Q: The target is a heme-binding protein from Acetobacteraceae, possibly a single domain of it, and the binder is a 77-residue minibinder.

Target sequence: MQLATALDYIDRALQIARERGVKVAVAVVDAGGHLVAFKKDDGTQLGSIELALSKARTSALFLRPTEDMEKALHAGKTMIAALPNVLPAGGGAPIMVNGAVIGALGLSGGEGETDARLAEVTIKAFGIS

Starting design: DIELPGFTFDKATKTFTSDKTKVDAEALIAAIRKLFGDDVEVYDDGDKIIVFKAGNVRYVVVKRRDSNTYELYRVDQ

The two are predicted to dock like this:
């Protein structure tokens, strides 16, 4: 994961969130789950800072959107809540190049499903360029 | 900004709703392809995500969970 690429994802996420009237914190981590870049919009809930970091790391370590874990938890797989170092809340998504995960994006600031949609849209917006 | 036959667009929420009582994502994909050509990518990670270009603007359409509401996102280049 290059710093310039991480910043491009973050700036895209902020733009998309603002169009929906949502103030978010956005983090990008590398494939090892280490922070590469972070931005937050002014007025974003302070609790969203740590949530964005945790969602990005969770997605990188488990190679999937964090919403998958949230859906499984809602469906009664309660052991997910006991997993160490896992935040089972939508808003984390892996960043993939040629089928390989190079990092992940974590986004927090909206309602639960809204964070998941914003993260998905951000990731897929790079898929056509 | 985008009009799709068989769908109503609400500018306030930036959402498409079918004119029928229930329409799946396949009908929406077909309508988009008819108007904007074959440069439409579809992702199915549990729900359909549709990415397309209309002129120089990229659009992403995603379905809300447990609804027939499709949210439109405009992505500037």
């Amino acid at each position: 994961m290059q710093l310039a690429t991480a910043l491009d994802y973050i700036d895209r996420a902020l733009q998309i969130a603002r169009e929906r009237g949502v103030k978010v914190a956005v983090a990008v981590v590398d494939a090892g789950g280490h922070l590469v870049a972070f931005k937050k919009d002014d007025g974003t809930q302070l609790g969203s800072i740590e949530l964005a970091l945790s969602k990005a790391r969770t997605s990188a370590l488990f190679l999937r959107p964090t919403e998958d874990m949230e859906k499984a938890l809602h469906a009664g797989k309660t052991m997910i809540a006991a997993l160490p170092n896992v935040l089972p809340a939508g808003g984390g998504a892996p960043i993939m190049v040629n089928g390989a995960v190079i990092g992940a994006l974590g986004l927090s600031g909206g309602e639960g499903e809204t964070d998941a949609r914003l993260a998905e849209v951000t990731i897929k917006a790079f898929g056509i360029s | 900004d985008i009009e799709l036959p068989g769908f109503t667009f609400d500018k306030a929420t930036k959402t498409f709703t079918s004119d029928k009582t229930k329409v799946d994502a396949e009908a929406l994909i077909a309508a988009i392809r008819k108007l904007f050509g074959d440069d439409v990518e579809v992702y199915d990670d549990g729900d359909k995500i549709i990415v397309f270009k209309a002129g120089n603007v990229r659009y992403v359409v995603v379905k809300r969970r447990d609804s027939n509401t499709y949210e439109l996102y405009r992505v500037d280049q």

How does this design sit on the target?

A: The structures and binding outcomes here are all predictions, with no measured affinities behind them. The binder lays its strands across the target helices that carry R12 to R20 and A116 to F126. Binder V60, V62 and Y73 gather around target V121, while V75 rests against target R12, I16 and A125. The backbone of binder strand 7 hydrogen-bonds to target R12, Q15 and R20. In a binder loop, R64 and R65 form salt bridges with target E113 and E67, respectively.

Q: With that design as the incumbent, what does V75A in strand 7 do?

A: Computed binding goes down sharply. Valine packs against target R12, I16 and A125, and with alanine no reliable bound structure emerges. The smaller side chain probably leaves that patch underfilled in this design.

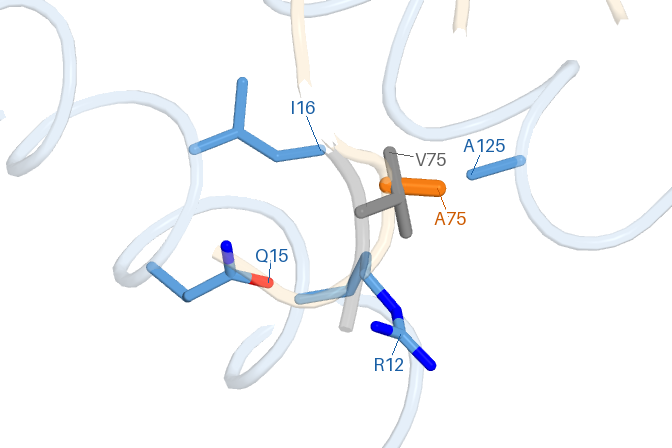
V75A overlaid on the incumbent's pose, with the old side chain gray, the new one orange, and target R12, Q15, I16 and A125 blue. Here and below, any dashes link polar atoms that lie close in one sampled model; only those that persist from model to model count as bonds in the text.

Q: What about D47Q, in a binder loop?

A: It is expected to reduce affinity. Aspartate forms a salt bridge with target K71, which neutral glutamine cannot reproduce. That loss may be the cause, though the variant's placement is uncertain.

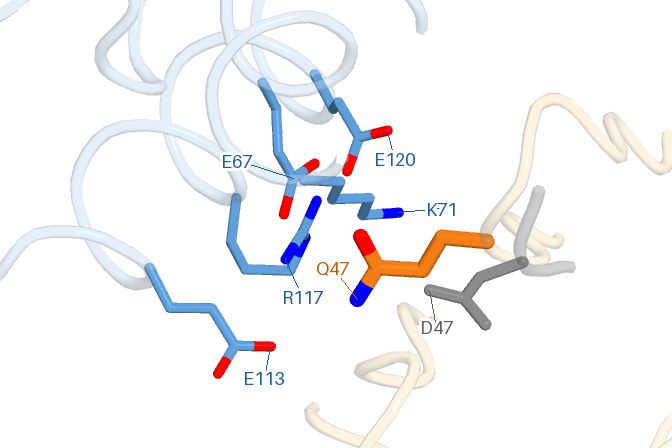
D47Q overlaid near target E67, K71, E113, R117 and E120.

Q: And K63I, in strand 6?

A: This is a far poorer predicted binder, with no settled position on the target. The lysine only grazes target R117, so direct contacts do not explain the drop.

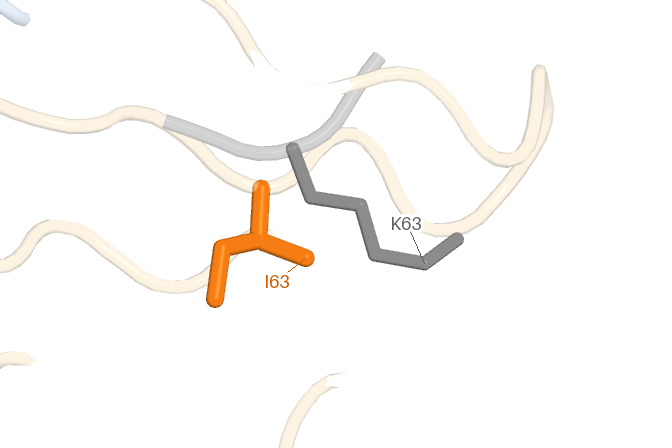
K63I overlaid, with no target residue near enough to show.

Q: How does the loop substitution D39P fare?

A: Computed binding falls steeply. Aspartate has no lasting target contact, yet the variant cannot be placed reliably. Proline restricts the backbone and might distort the binder itself.

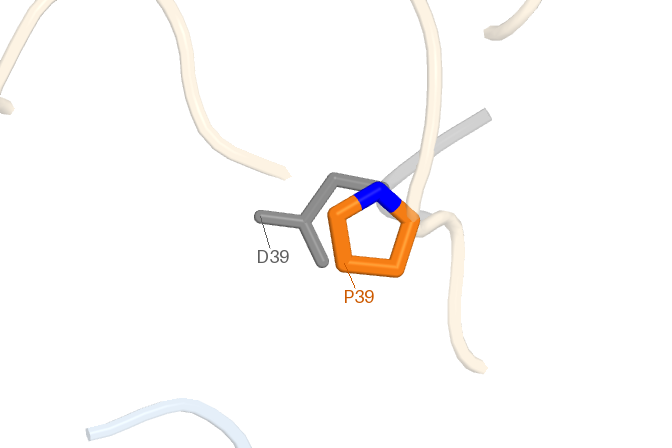
D39P overlaid, with no target residue within drawing range.

Q: What happens with R74Y, in strand 7?

A: Predicted affinity is much lower. Binder R74 makes a backbone hydrogen bond to target Q15, while tyrosine's contacts are unresolved. Losing a positive charge near target E19 may matter.

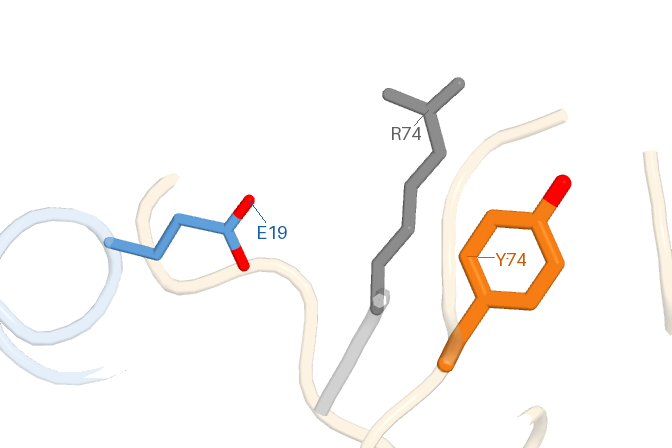
R74Y overlaid beside target E19.

Q: And the loop substitution K48R?

A: Computed binding goes up greatly, and this becomes the incumbent. Lysine has no steady partner, whereas arginine forms a salt bridge with target E120, despite the positive target R117 nearby. Its broad guanidinium group may reach the acid more easily. Binder D44 and R74 also gain salt bridges, to target K124 and E19 respectively, while binder Y43 leaves target K124 and binder D47 releases target K71.

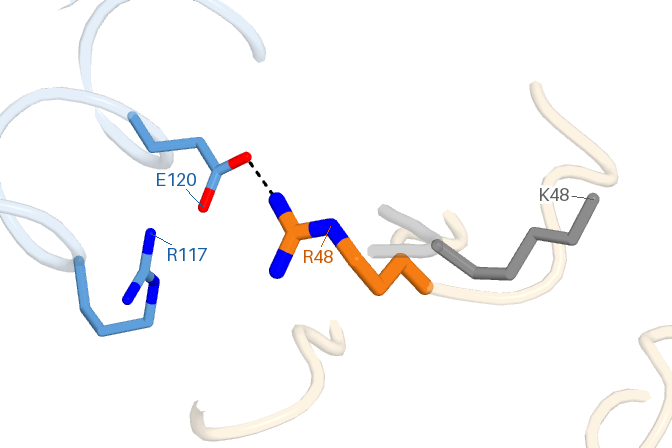
K48R beside target R117 and E120.

Q: What does V75A do with R48 in place?

A: It again gives a much poorer predicted binder. Valine's packing against target R12, I16 and A125 gives way to an ill-defined complex, so R48 does not appear to compensate.

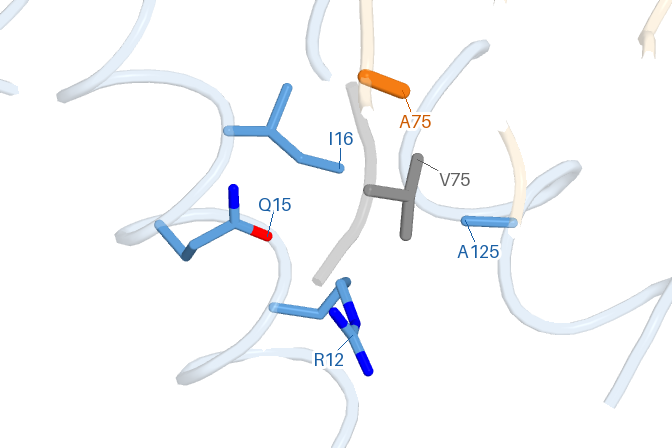
V75A overlaid near target R12, Q15, I16 and A125.

Q: How about I49Y, in strand 5?

A: It is expected to enhance affinity and is carried forward. Isoleucine touches target E120 and K124. Tyrosine keeps only K124, whose long aliphatic stem may suit an aromatic ring. Binder V60 gains packing with target K124, and binder V62 with target E120, perhaps outweighing the salt bridges that binder D44 and R48 lose.

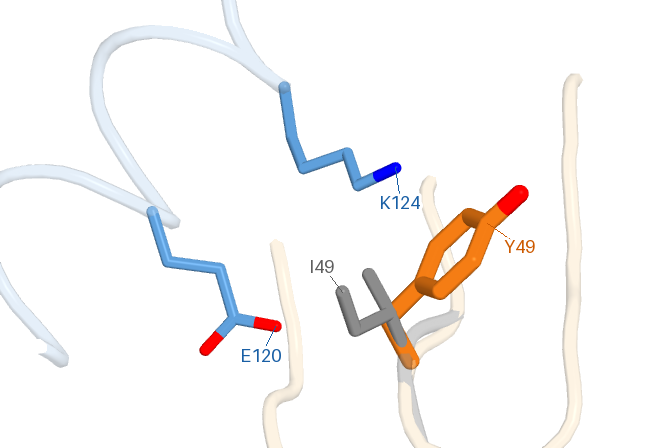
I49Y beside target E120 and K124.

Q: What comes of R48H, in the loop?

A: Computed binding drops heavily, and the bound arrangement becomes unclear. In this incumbent, arginine merely lies near the like charges of target K71 and R117, which does not explain its advantage. Histidine may lack the reach and charge to engage target E120.

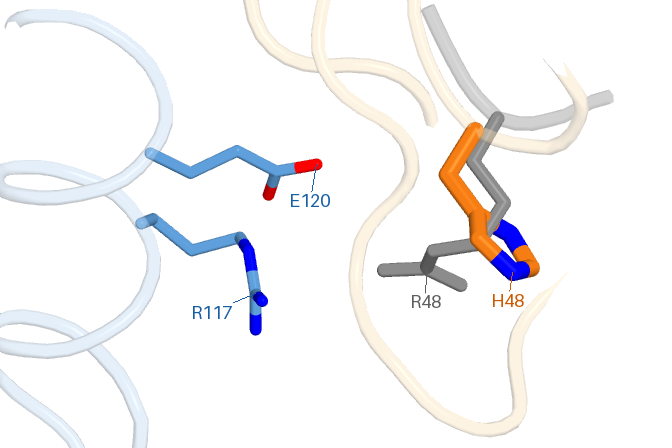
R48H overlaid near target R117 and E120.

Q: And K63M, in strand 6?

A: A large loss of affinity is predicted. Lysine just brushes target E113 and R117, and methionine yields no dependable complex. As with isoleucine, removing the charge might affect the binder itself.

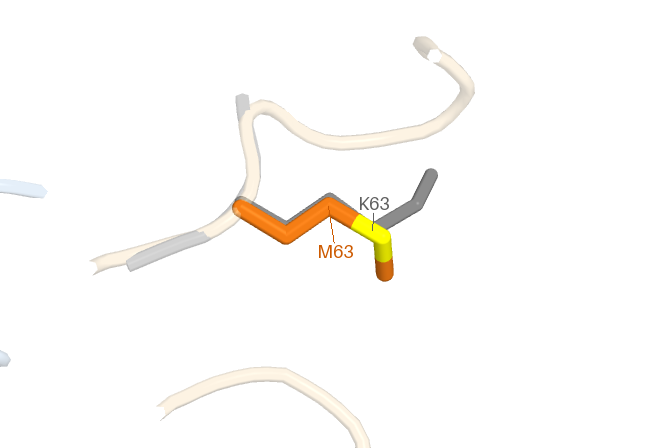
K63M overlaid, with no target residue close enough to draw.

Q: What does the loop substitution R65K do?

A: Computed binding goes far down. Arginine bridges to target E67 and E70 and packs against target E67, K71 and E113. Lysine retains the E70 bridge, the K71 packing and a backbone hydrogen bond to E113, but loses the rest. Binder R64 also loses its bridge to target E113, though binder Y43 gains contact with target I128. This acidic patch seems to prefer arginine, which can span neighboring carboxylates.

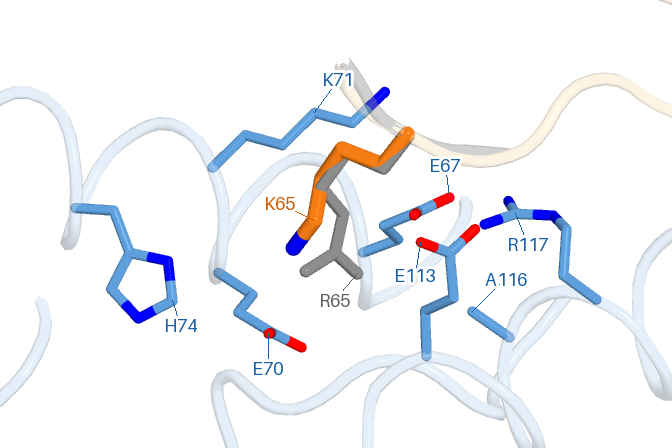
R65K among target E67, E70, K71, E113 and R117.

Q: How does V62L, in strand 6, turn out?

A: It makes a poorer predicted binder. Both side chains touch target R117, E120 and V121, but with leucine, binder R64 loses its packing and salt bridge with target E113 and approaches target R117. The extra bulk may displace that loop, at a cost that new contacts by binder Y43 and R48 do not repay.

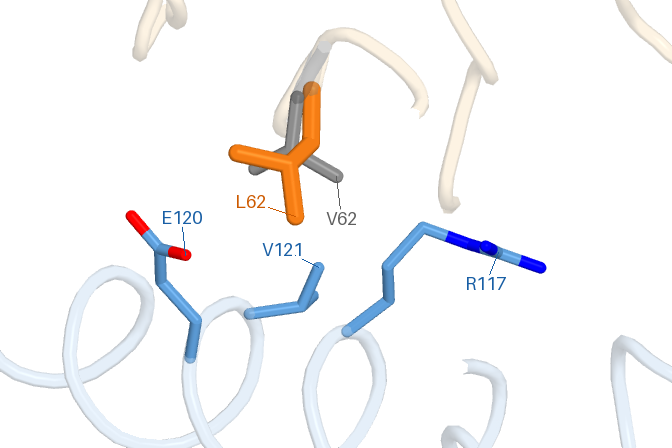
V62L against target R117, E120 and V121.

Q: What about a trial combining K63Y in strand 6 with R74E in strand 7?

A: Together they are expected to reduce affinity greatly. Binder K63 hardly meets the target, while R74 bridges to target E19, and neither replacement can be placed with certainty. Glutamate could repel E19, but other substitutions at binder position 63 are costly alone, so the blame cannot be assigned.

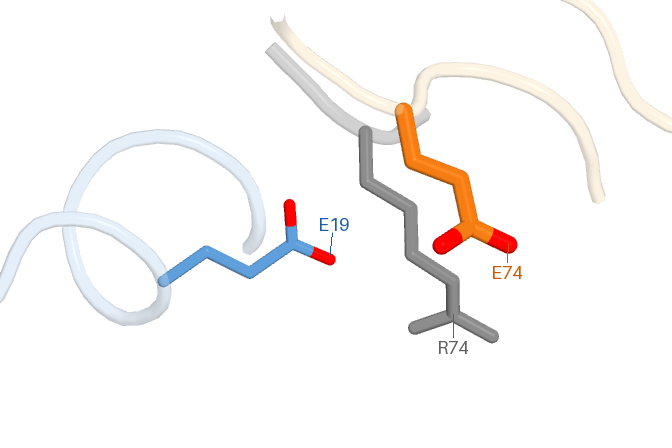
R74E beside target E19.

Q: And V75A with D76G, both in strand 7?

A: Computed binding goes up, and both join the incumbent. Beforehand, V75 packs against target R12 and A125, while D76 makes backbone hydrogen bonds to target R12 and Q15 and sits near the like-charged target E19. Afterward, A75 makes those bonds and touches target I16, while G76 scarcely contacts anything. Among other shifts, binder R48 regains its bridge to target E120, and binder R64 loses its bridge to target E113. Glycine may relieve repulsion and let the strand settle differently, but no trial isolates it.

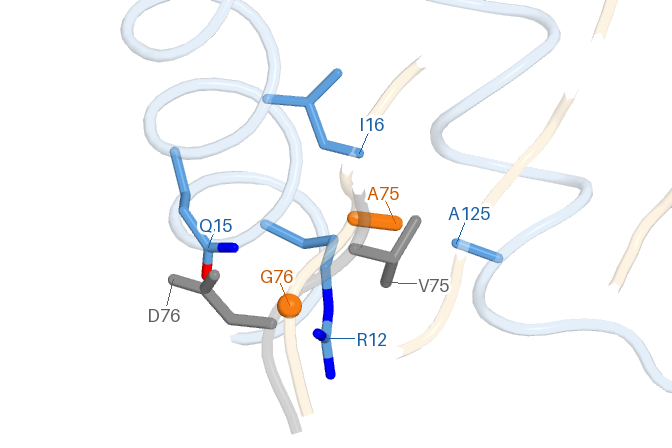
V75A and D76G with target R12, Q15, I16 and A125.

Q: What follows from D44P in strand 4 with E71L in strand 7?

A: Predicted affinity falls sharply, with no clear binding mode. Binder D44 only skims target S129, and binder E71 target R20 and R117, so contacts explain little. Proline may disrupt the strand, though the substitutions cannot be separated.

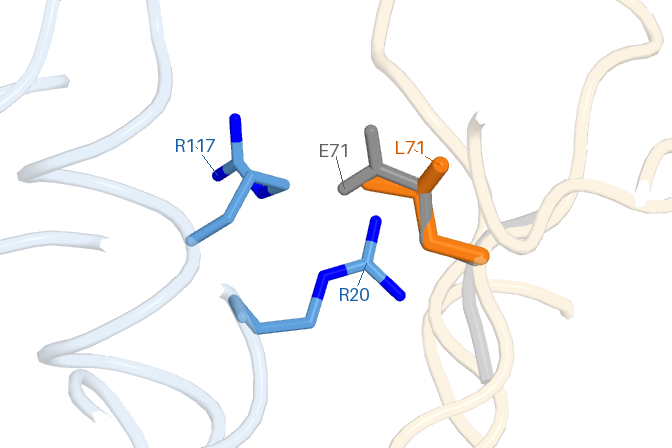
E71L overlaid near target R20 and R117.

Q: How about L72K, in strand 7?

A: The result is a far poorer predicted binder. Leucine's backbone hydrogen-bonds to target R20, whereas lysine's placement is unresolved. A positive charge near that arginine may be unfavorable.

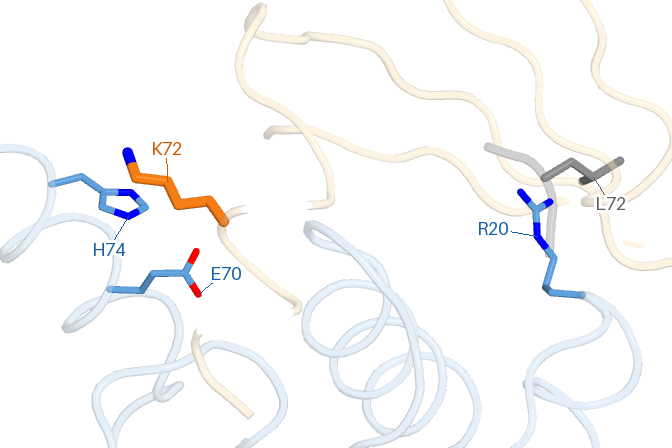
L72K overlaid near target R20, E70 and H74.

Q: And A75R, in the same strand?

A: Computed binding goes down steeply. Alanine sits against target I16 with its backbone bonded to target R12 and Q15, and arginine gives no trustworthy fit. It probably crowds the site and repels R12.

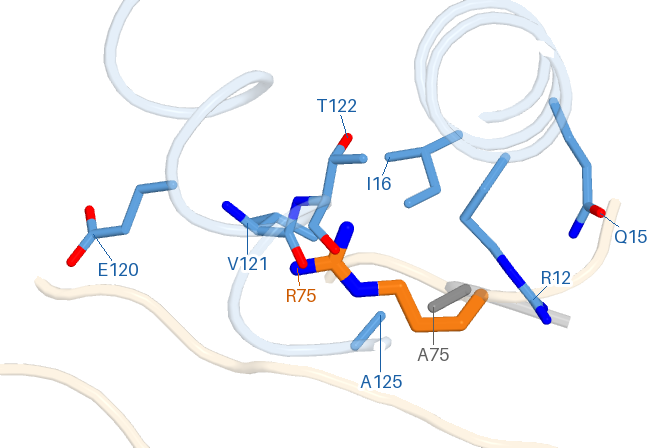
A75R overlaid among target R12, Q15, I16, V121 and A125.

Q: What does R74K do, next door?

A: Predicted affinity is essentially unchanged, and the incumbent stays. Arginine's salt bridge to target E19 becomes a packing contact with lysine, and binder T13 regains a backbone hydrogen bond to target R20. Either long, positive side chain appears acceptable.

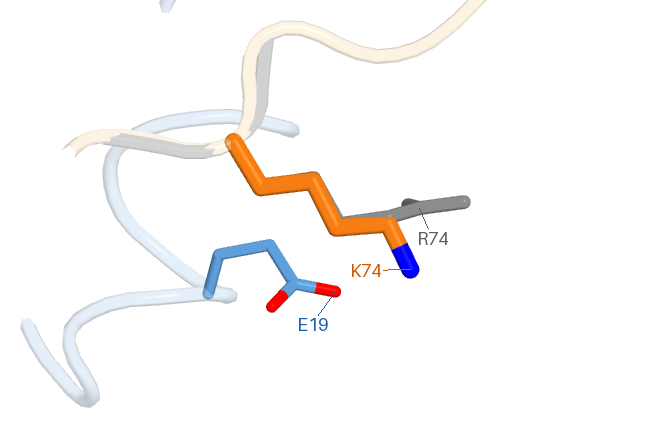
R74K beside target E19.

Q: And V51G, in strand 5?

A: It is expected to reduce affinity substantially. Valine leans against target K124, while the glycine variant has no well-defined complex. Glycine removes that side chain and may also loosen the strand.

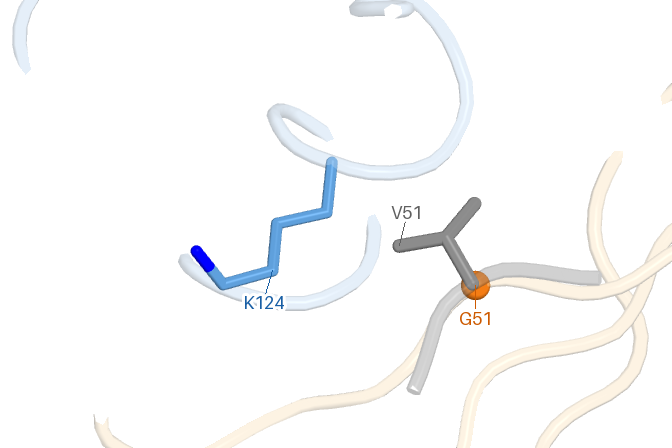
V51G overlaid beside target K124.

Q: Which design comes out best overall?

A: The one carrying K48R, I49Y, V75A and D76G. It is a far better predicted binder than the start, with a confidently modelled interface.

Final design: DIELPGFTFDKATKTFTSDKTKVDAEALIAAIRKLFGDDVEVYDDGDRYIVFKAGNVRYVVVKRRDSNTYELYRAGQ

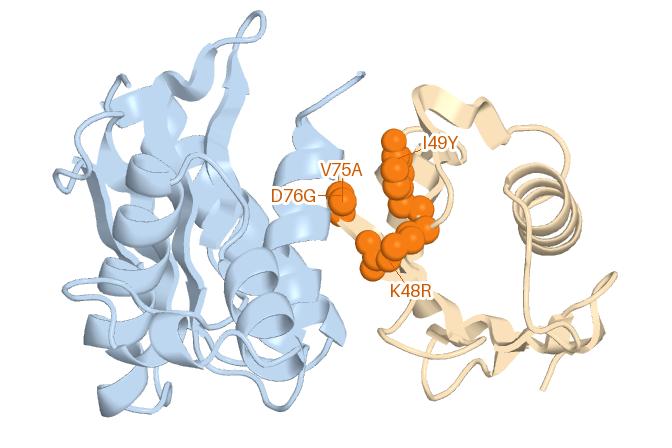
The final complex, with the target pale blue, the binder pale orange and side chains that differ from the start as orange spheres.

Q: What does this target want from a binder?

A: The predictions favor a closely fitted nonpolar center. Binder V60, V62 and Y73 surround target V121, with valine preferred to leucine at 62, while binder Y49 and V51 supply a ring and a branched side chain against target K124. Around that center, they favor positive side chains facing target acids: arginine at binder 48 for E120, arginine at 65 for E67 and E70, and arginine or lysine at 74 for E19. Target R12, Q15 and R20 take hydrogen bonds with the backbone of strand 7, where alanine at 75 is favored only in the design that also has G76.

The predictions argue against a long positive side chain at binder 72 or 75, glycine at 51 and proline at 39. They also disfavor hydrophobic replacements for binder K63, even though it hardly touches the target.